The target was a DUF3223 domain-containing protein from Burkholderiales, and the sequence used may represent just one domain of it.

Target sequence: MTISVDVGEVRFSSKTELTSYLRNLIANYPIGSQVSAADRGFLLRLFDFHPDATRKFSGGITDIEVRLDEYGNKRFHLLRPDGSNEEISWTKCVGNAKAAR

Its binding site consisted mainly of a loop and two strands joined by a turn. The binder was an antibody Fv.

Starting design: VH: EVQLQESGPSLVKPSQTLSLTCSVTGDSVTSGLWSWIRKFPGNKLEYMGYIFDDGSTNYHPSLKSRISITRDTSKNQYYLQLNSVTTEDTATYYCARALGAYWGQGTSVTVSS VL: DIVLTQSPATLSVTPGDSVSLSCRASQSIRSNFHWYQQKSHESPRLLIKYATTRMSGIPSRFSGSGSGTDFTLSINSVETEDFGMYFCQQPGLDQVTFGGGTKLEIK

A model of the two together, with the target as the first chain:
Amino acid sequence: MTISVDVGEVRFSSKTELTSYLRNLIANYPIGSQVSAADRGFLLRLFDFHPDATRKFSGGITDIEVRLDEYGNKRFHLLRPDGSNEEISWTKCVGNAKAAR
Amino acid sequence: EVQLQESGPSLVKPSQTLSLTCSVTGDSVTSGLWSWIRKFPGNKLEYMGYIFDDGSTNYHPSLKSRISITRDTSKNQYYLQLNSVTTEDTATYYCARALGAYWGQGTSVTVSS
Amino acid sequence: DIVLTQSPATLSVTPGDSVSLSCRASQSIRSNFHWYQQKSHESPRLLIKYATTRMSGIPSRFSGSGSGTDFTLSINSVETEDFGMYFCQQPGLDQVTFGGGTKLEIK
Repeated sequence: MTISVDVGEVRFSSKTELTSYLRNLIANYPIGSQVSAADRGFLLRLFDFHPDATRKFSGGITDIEVRLDEYGNKRFHLLRPDGSNEEISWTKCVGNAKAAR
Repeated sequence: EVQLQESGPSLVKPSQTLSLTCSVTGDSVTSGLWSWIRKFPGNKLEYMGYIFDDGSTNYHPSLKSRISITRDTSKNQYYLQLNSVTTEDTATYYCARALGAYWGQGTSVTVSS
Repeated sequence: DIVLTQSPATLSVTPGDSVSLSCRASQSIRSNFHWYQQKSHESPRLLIKYATTRMSGIPSRFSGSGSGTDFTLSINSVETEDFGMYFCQQPGLDQVTFGGGTKLEIK
């Protein structure tokens, strides 16, 4: 069954469409780069779906950076004001996304 | 567990093409990022380039005119070709998962007439 | 081009000593920075990722610190197995670079 998903004001007709969008989005960022302001706004709305969002956003977020994990996959990292960072899985966000009304 | 093993010639003549193979077990070469790194005499490491899961490549700018990284997914191998070698290409060559999270054992290559 | 400068080139120490290895970047790389160890006759291995995160299986006597341009690898109470080469790396926006290495050797 295909469900629509809203990420902020952007509607995706299915989780498959959202997944394809996110794969392309992260693929276009160089390793170590910060995301654009527009993509940051969109991604923060996506990340609200993460099952651990409350903890991961604790302490505030200054930016989002693309990093390479030890397996060679690009991952988003939340940058914090104190200089710390934390990985956040966009795949888990898509998996936990609620159907649009 | 991922294992990487380099193979290829230990001696190559100047102006020839150096061709190395990395055989991968424990994961697919279509998953993640797979790279080549070399270590010169005197312990200087140089990152050469990588092949990503979609087959796209990224090369060190100083090598881009003569480097090629390719793969064969049916053999679960990826390859380094370095054209027009000189004695300055003498090094130990490593294949690596990602940017160096897991390394092969290395293969020593001497470029000499 | 981001240049990583490691110092000193060689550290001669007795087991039990505590040491610090320095790596300086030519421009800010925030925490996009790794430390590698290569023992004699072995391949390099990743010790510390993103300046401060110790890899699984790496002894707690190893720690990383720093951000921006100045990075330090600390080894508390060096053991005989720790002797070898240490390299810093930045995995970079457009290119990956390594530092020149620090040799940790027995005095």

Numbering runs sequentially along each chain rather than by an antibody scheme. Binder residues are marked VH or VL, and all others belong to the target. The target's loop ran from P30 to Q34, just beyond a helix bearing A27, and its strands spanned E65 to K74, with E70 and Y71 at the turn. All structures and binding outcomes here were computed by a prediction model, and none was measured. Each design was built on the best one so far, called the baseline, and compared with it.

The first design, VH F52Y, probably bound the target better, according to the prediction. The phenylalanine in CDR-H2 had rested against target K74, and tyrosine did the same. The change kept an aromatic ring beside the lysine and added a hydroxyl, which may have suited the polar surroundings, although no new contact appeared to explain the gain. This design became the baseline.

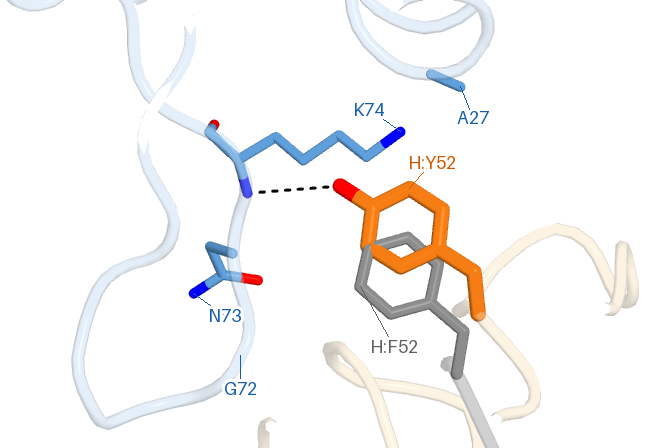
VH F52Y is shown with the old side chain in gray, the new one in orange, and target A27, G72, N73 and K74 in blue. Throughout, dashed lines are the polar contacts of just the one model drawn; only those that persist from model to model count as bonds in the text.

VL Y50W was expected to show far weaker binding than the baseline. This CDR-L2 tyrosine had packed against target R67 and hydrogen-bonded to the backbone of L68. Tryptophan touched both residues but made no such bond. Its larger ring system presumably could not replace a well-placed hydroxyl, and the tyrosine stayed.

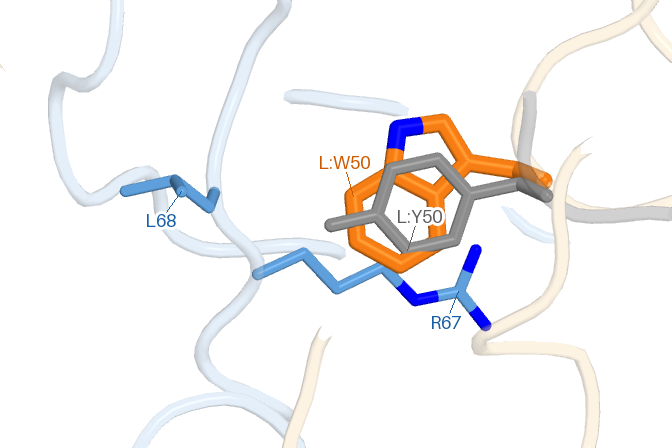
VL Y50W is shown beside target R67 and L68.

What VH L33R + VH Y50L + VL L93N did to predicted binding was reduce it sharply. VH L33 had lain against target L68 and G72, sharing a backbone hydrogen bond with the latter. VH Y50 had grazed I31, while VL L93 had made a backbone bond with I31 and packed against S33. The variant could not be placed reliably on the target, so its contacts were unknown. Putting a charged arginine against hydrophobic L68 may have been costly, but the three effects could not be separated. None of the changes was kept.

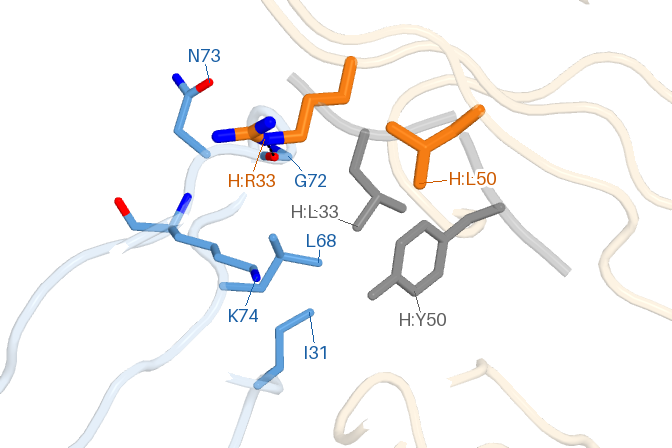
VH L33R and VH Y50L appear with target I31, L68, G72, N73 and K74.

The takeaway for VH Y102S was that predicted binding held steady. In the baseline, this CDR-H3 tyrosine only brushed target E70 and Y71, and serine made no lasting contact. The ring therefore seemed to contribute little at the edge of the interface. With nothing gained, the baseline was retained.

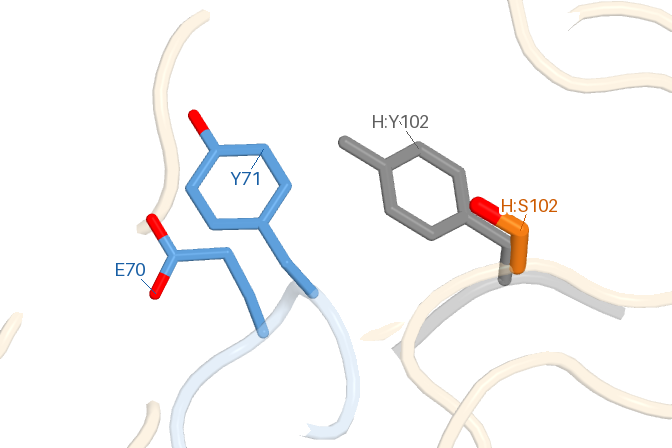
VH Y102S is shown near target E70 and Y71.

VH D53M + VL R30K + VL N32D bound far worse in the prediction. VH D53 had made no steady contact, but VL R30 had formed a salt bridge with target E65, a hydrogen bond to the backbone of target G32 and a packing contact with Q34. VL N32 had lightly touched target G32, E65 and R67. No dependable complex emerged. Lysine lacks arginine's broad hydrogen-bonding group, and an aspartate could repel E65, so either might have contributed. The set was dropped.

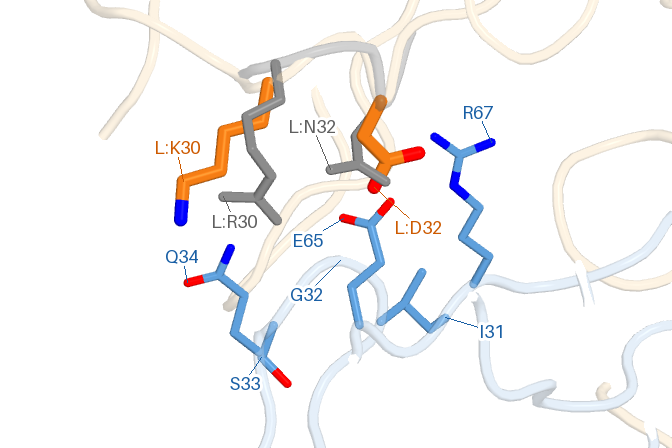
VL R30K and VL N32D are laid onto the earlier design's pose, near target G32, Q34, E65 and R67.

VH G32E was expected to bind much more weakly than the baseline. The CDR-H1 glycine had made glancing contact with target Y71, G72 and N73, and with glutamate there the model found no convincing way to seat the Fv. One plausible reason was the negative charge brought toward a turn that already carried acidic D69 and E70. The change was discarded.

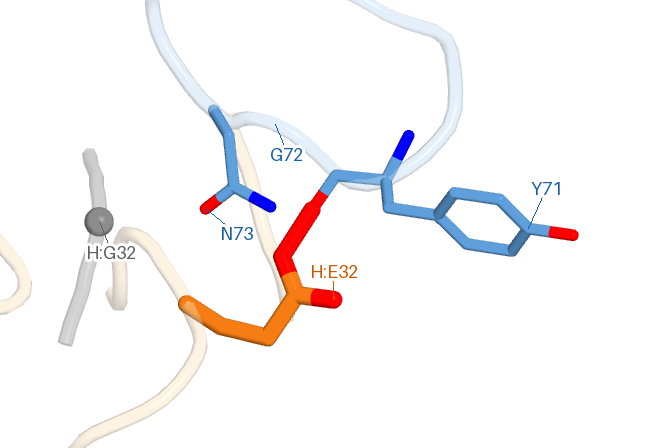
VH G32E appears beside target Y71, G72 and N73.

What VL G92R + VL L93N + VL D94N did to modelled binding was improve it. The contacts in CDR-L3 did not explain why. VL R92 grazed target I31, as the glycine had. VL N93 only brushed P30 and I31, giving up the leucine's backbone bond to I31 and packing against S33, and VL N94 lost the aspartate's faint contact with P30. No single change could be credited, and all three entered the baseline.

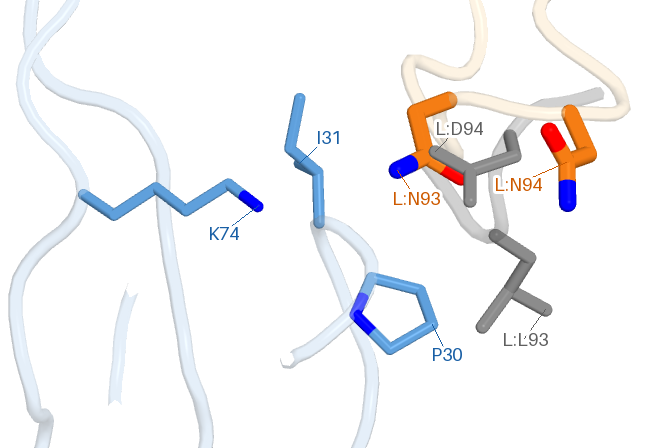
VL L93N and VL D94N are shown with target P30, I31 and K74, with the old binder laid onto the new pose.

For VL S31I + VL N32G + VL Y50G, the takeaway was that predicted binding deteriorated severely. VL S31 had scarcely reached target R67, but VL N32 now hydrogen-bonded to E65, and VL Y50 lay against R67 and L68 while bonding to the L68 backbone. The variant had no trustworthy bound arrangement. The two glycines removed side chains that held the target's strand, a likely cause, though the isoleucine could not be excluded. The baseline stood.

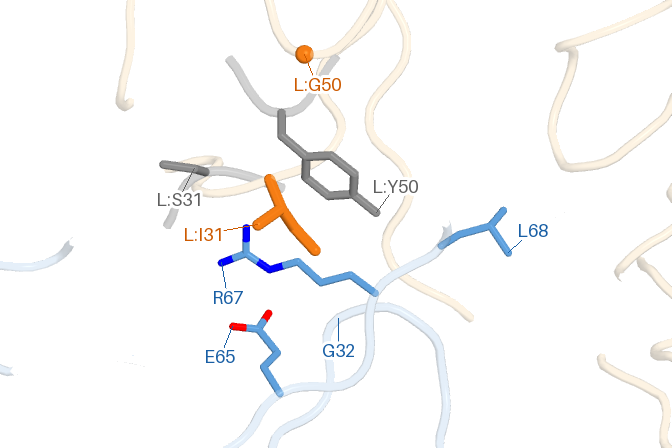
VL S31I and VL Y50G appear with target G32, E65, R67 and L68.

VH Y52F + VH L99P + VL N93L was predicted to bind the target far worse. By this stage VH Y52 packed against target A27 and K74 and hydrogen-bonded to the K74 backbone. VH L99 rested on L68, and VL N93 skimmed P30 and I31. The new complex was too uncertain to read. Phenylalanine removed a hydroxyl, and proline may have distorted CDR-H3 while removing a hydrophobic partner for L68, but the loss could not be assigned to one change. All three were set aside.

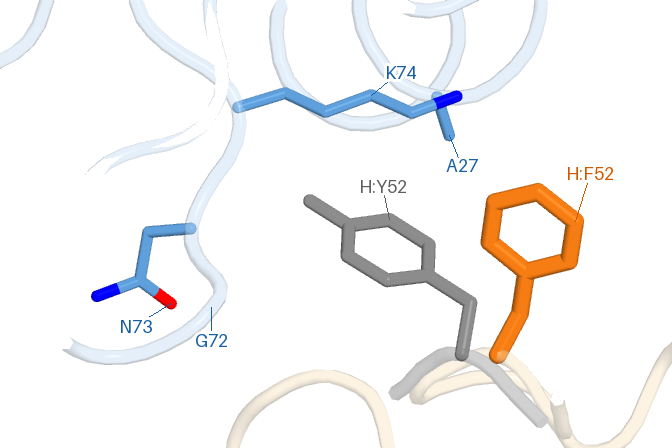
VH Y52F is laid onto the earlier design's pose beside target A27, G72, N73 and K74.

VH R97F was expected to show much weaker binding than the baseline. The CDR-H3 arginine had both packed against target Y71 and hydrogen-bonded to its backbone, whereas phenylalanine kept only the packing. Elsewhere, VH L33 lost its packing against G72, VH A98 against L68 and VH A101 against E70. A new hydrogen bond from VH Y50 to K74 did not compensate. The arginine appeared to help seat the whole turn against VH, and it was retained.

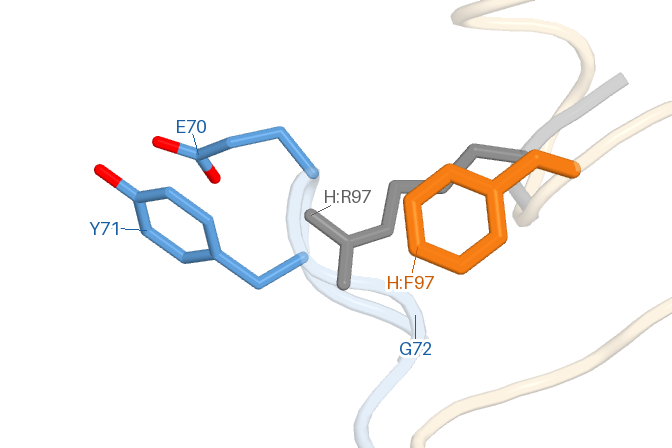
VH R97F is shown against target E70, Y71 and G72.

The effect of VH G32L on computed binding was to reduce it. Leucine packed against target Y71 and G72, which glycine had only grazed, so the contacts alone did not account for the loss. A bulky, branched hydrocarbon may have fitted poorly beside the polar backbone of the turn. The change was not carried forward.

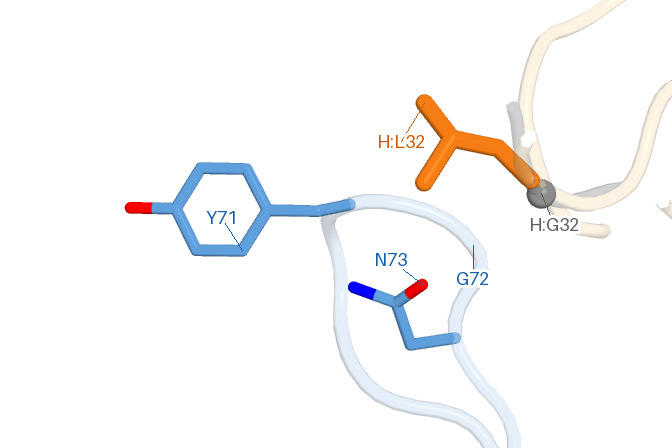
VH G32L appears with target Y71, G72 and N73.

The takeaway for VH L33F was a steep fall in predicted binding. Phenylalanine preserved the leucine's contact with target L68 and backbone bond with G72, and it reached I31 and K74 as well. However, it no longer packed against G72, while VH Y52 lost its packing with A27 and VH A98 with L68. The larger ring probably gained its contacts by displacing neighbouring ones, so leucine stayed.

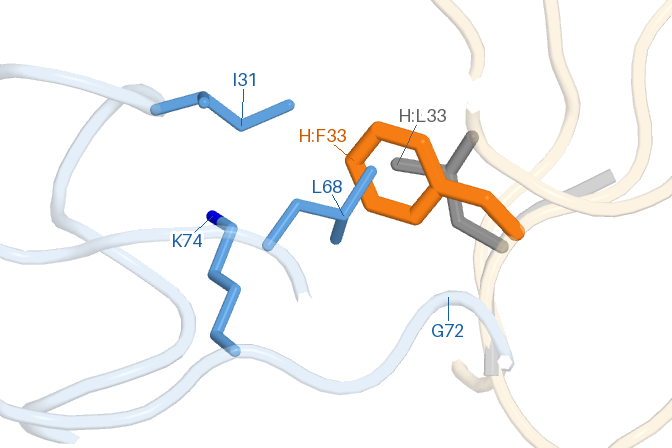
VH L33F is shown among target I31, L68, G72 and K74.

VL Y50V bound the target far worse, by the model's estimate. The tyrosine had supplied packing against target R67 and L68 and a bond to the L68 backbone, and with valine no reliable placement was found. Valine is short and has no hydroxyl. Together with the tryptophan result, this suggested that the position needed tyrosine's particular combination of reach, flat surface and hydrogen bonding. The baseline was unchanged.

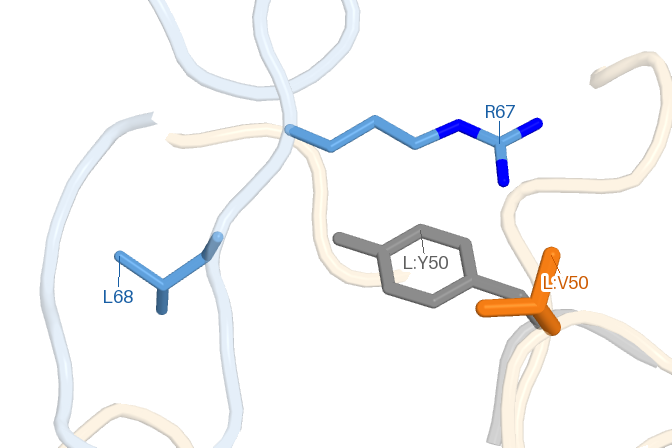
VL Y50V is laid onto the earlier design's pose next to target R67 and L68.

VH G32Q was expected to show binding on par with the baseline. Where glycine had hardly touched the turn, glutamine packed against target Y71 and G72 and hydrogen-bonded to the Y71 backbone. Meanwhile VH R97 lost its own bond to that backbone, so one interaction seemed to have been traded for another. Tolerance of this neutral amide also supported charge as the trouble with the similarly sized glutamate. The change was not adopted.

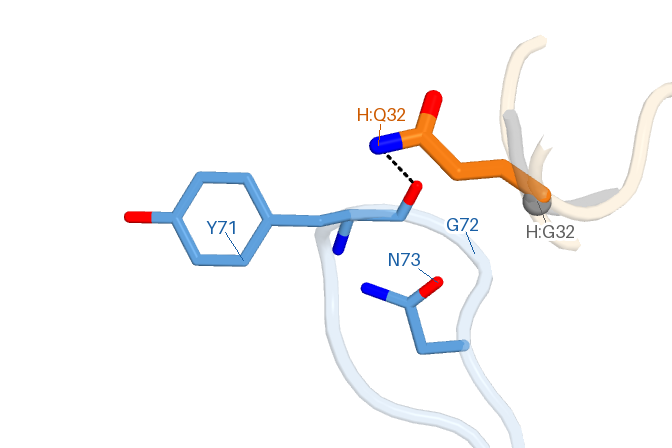
VH G32Q is shown beside target Y71, G72 and N73.

What VH G32L + VH R97Y + VL R30Y did to predicted binding was reduce it greatly. The design repeated an unfavorable replacement of the glycine beside the turn. It also removed two arginines, VH R97 with its bond to the target Y71 backbone and VL R30 with its contacts to target G32, Q34 and E65. No credible complex was obtained. Tyrosine could not reproduce the salt bridge to E65, though the cost of each change remained unknown. None was kept.

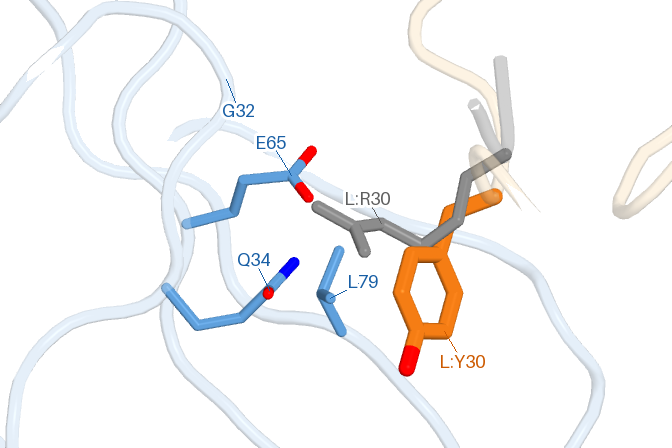
VL R30Y appears with target G32, Q34, E65 and L79.

For VL P91F, the takeaway was that modelled binding improved. The CDR-L3 proline had brushed target I31, and phenylalanine lightly touched both I31 and G32 of the target. Nearby, VL N32 gained packing against target G32. Such light direct contact suggested an indirect benefit, perhaps because replacing the rigid proline let the VL loops settle against the target's loop. This design became the baseline.

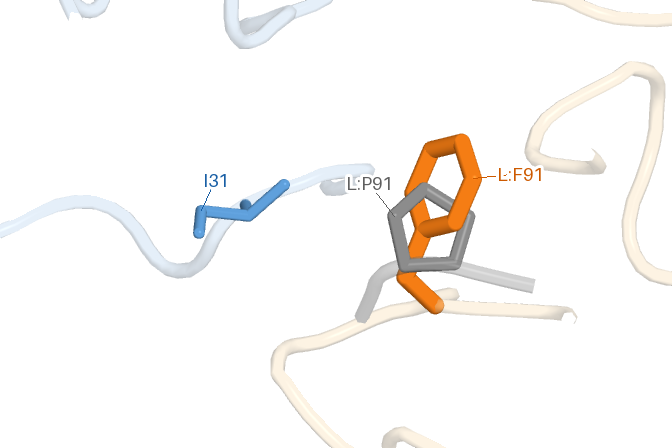
VL P91F is shown near target I31.

VL N94Y was predicted to bind far worse. In the current baseline, VL N94 had come to pack against target P30 and to hydrogen-bond to the I31 backbone through both its main chain and its side chain. Tyrosine kept only the P30 contact. VL F91 gained packing against I31, while VH Y50 lost it. The small amide apparently suited this exposed backbone much better than a large ring did, and asparagine was retained.

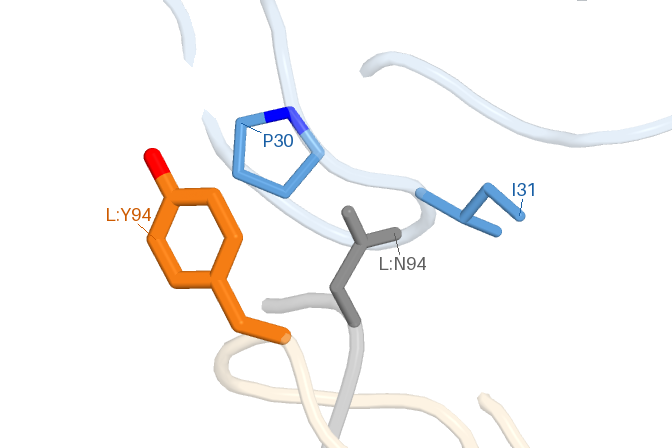
VL N94Y appears beside target P30 and I31.

VH G32A was expected to show stronger binding than the baseline. Alanine turned the glycine's faint touch into packing against target G72, and the hydrogen bond from VH R97 moved from the backbone of Y71 to that of E70. A methyl group seemed enough to fill the space, without glutamate's charge or the bulk of leucine and glutamine. The change was kept.

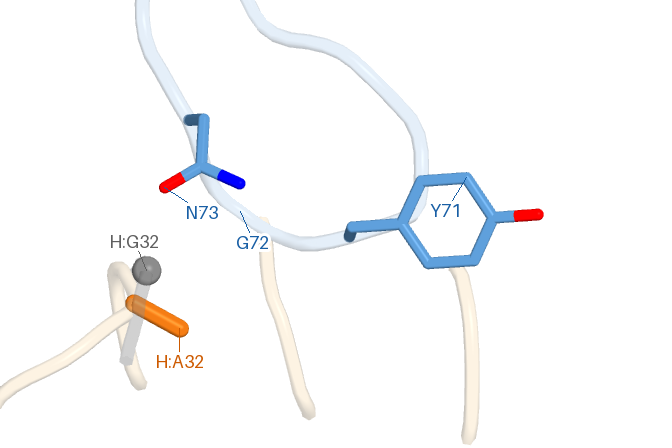
VH G32A is shown with target Y71, G72 and N73.

That design was the best overall, and its predicted binding was far better than that of the starting Fv, with a confidently modelled interface. It carried VH G32A + VH F52Y + VL P91F + VL G92R + VL L93N + VL D94N.

Final design: VH: EVQLQESGPSLVKPSQTLSLTCSVTGDSVTSALWSWIRKFPGNKLEYMGYIYDDGSTNYHPSLKSRISITRDTSKNQYYLQLNSVTTEDTATYYCARALGAYWGQGTSVTVSS VL: DIVLTQSPATLSVTPGDSVSLSCRASQSIRSNFHWYQQKSHESPRLLIKYATTRMSGIPSRFSGSGSGTDFTLSINSVETEDFGMYFCQQFRNNQVTFGGGTKLEIK

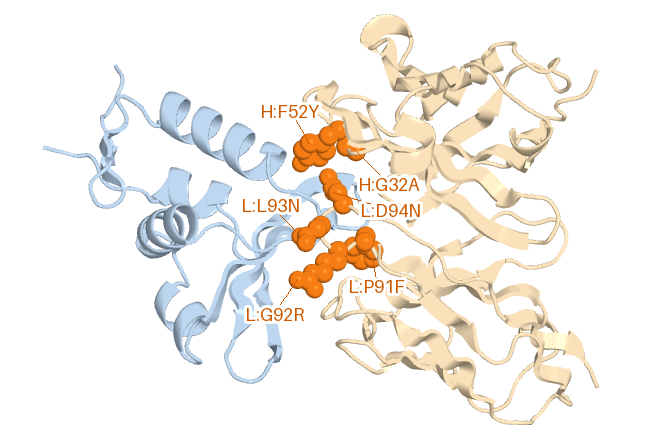
The whole final complex is shown with the target in pale blue, the binder in pale orange and the side chains that differ from the start as orange spheres.

Taken together, the predictions favored a binder that combined closely fitted hydrophobic packing with hydrogen bonds to the target's backbone. Around target L68 they favored the aliphatic side chains of VH L33, VH A98 and VH L99, with VH L99 and VH Y50 also covering I31. Along the strands they favored tyrosines at VL 50 and VH 52, which could both pack and bond to the backbone at L68 and K74, respectively. At the turn they favored a small alanine at VH 32 and an arginine at VH 97.

The target's acidic E65 and E70 were met by VL R30 and VL K49, with VL N32 also bonding to E65, although none of these was changed alone. Against the target's loop, the preferred CDR-L3 had phenylalanine at VL 91 and asparagine at VL 94, while VL N93 bonded through its backbone to target I31 and G32.

The predictions argued against glutamate or leucine at VH 32, against tryptophan or valine at VL 50, and against the aromatic replacements tried at VH 33, VH 97 and VL 94. Extra contact from a larger side chain was generally not worth a lost backbone hydrogen bond or disturbed packing nearby.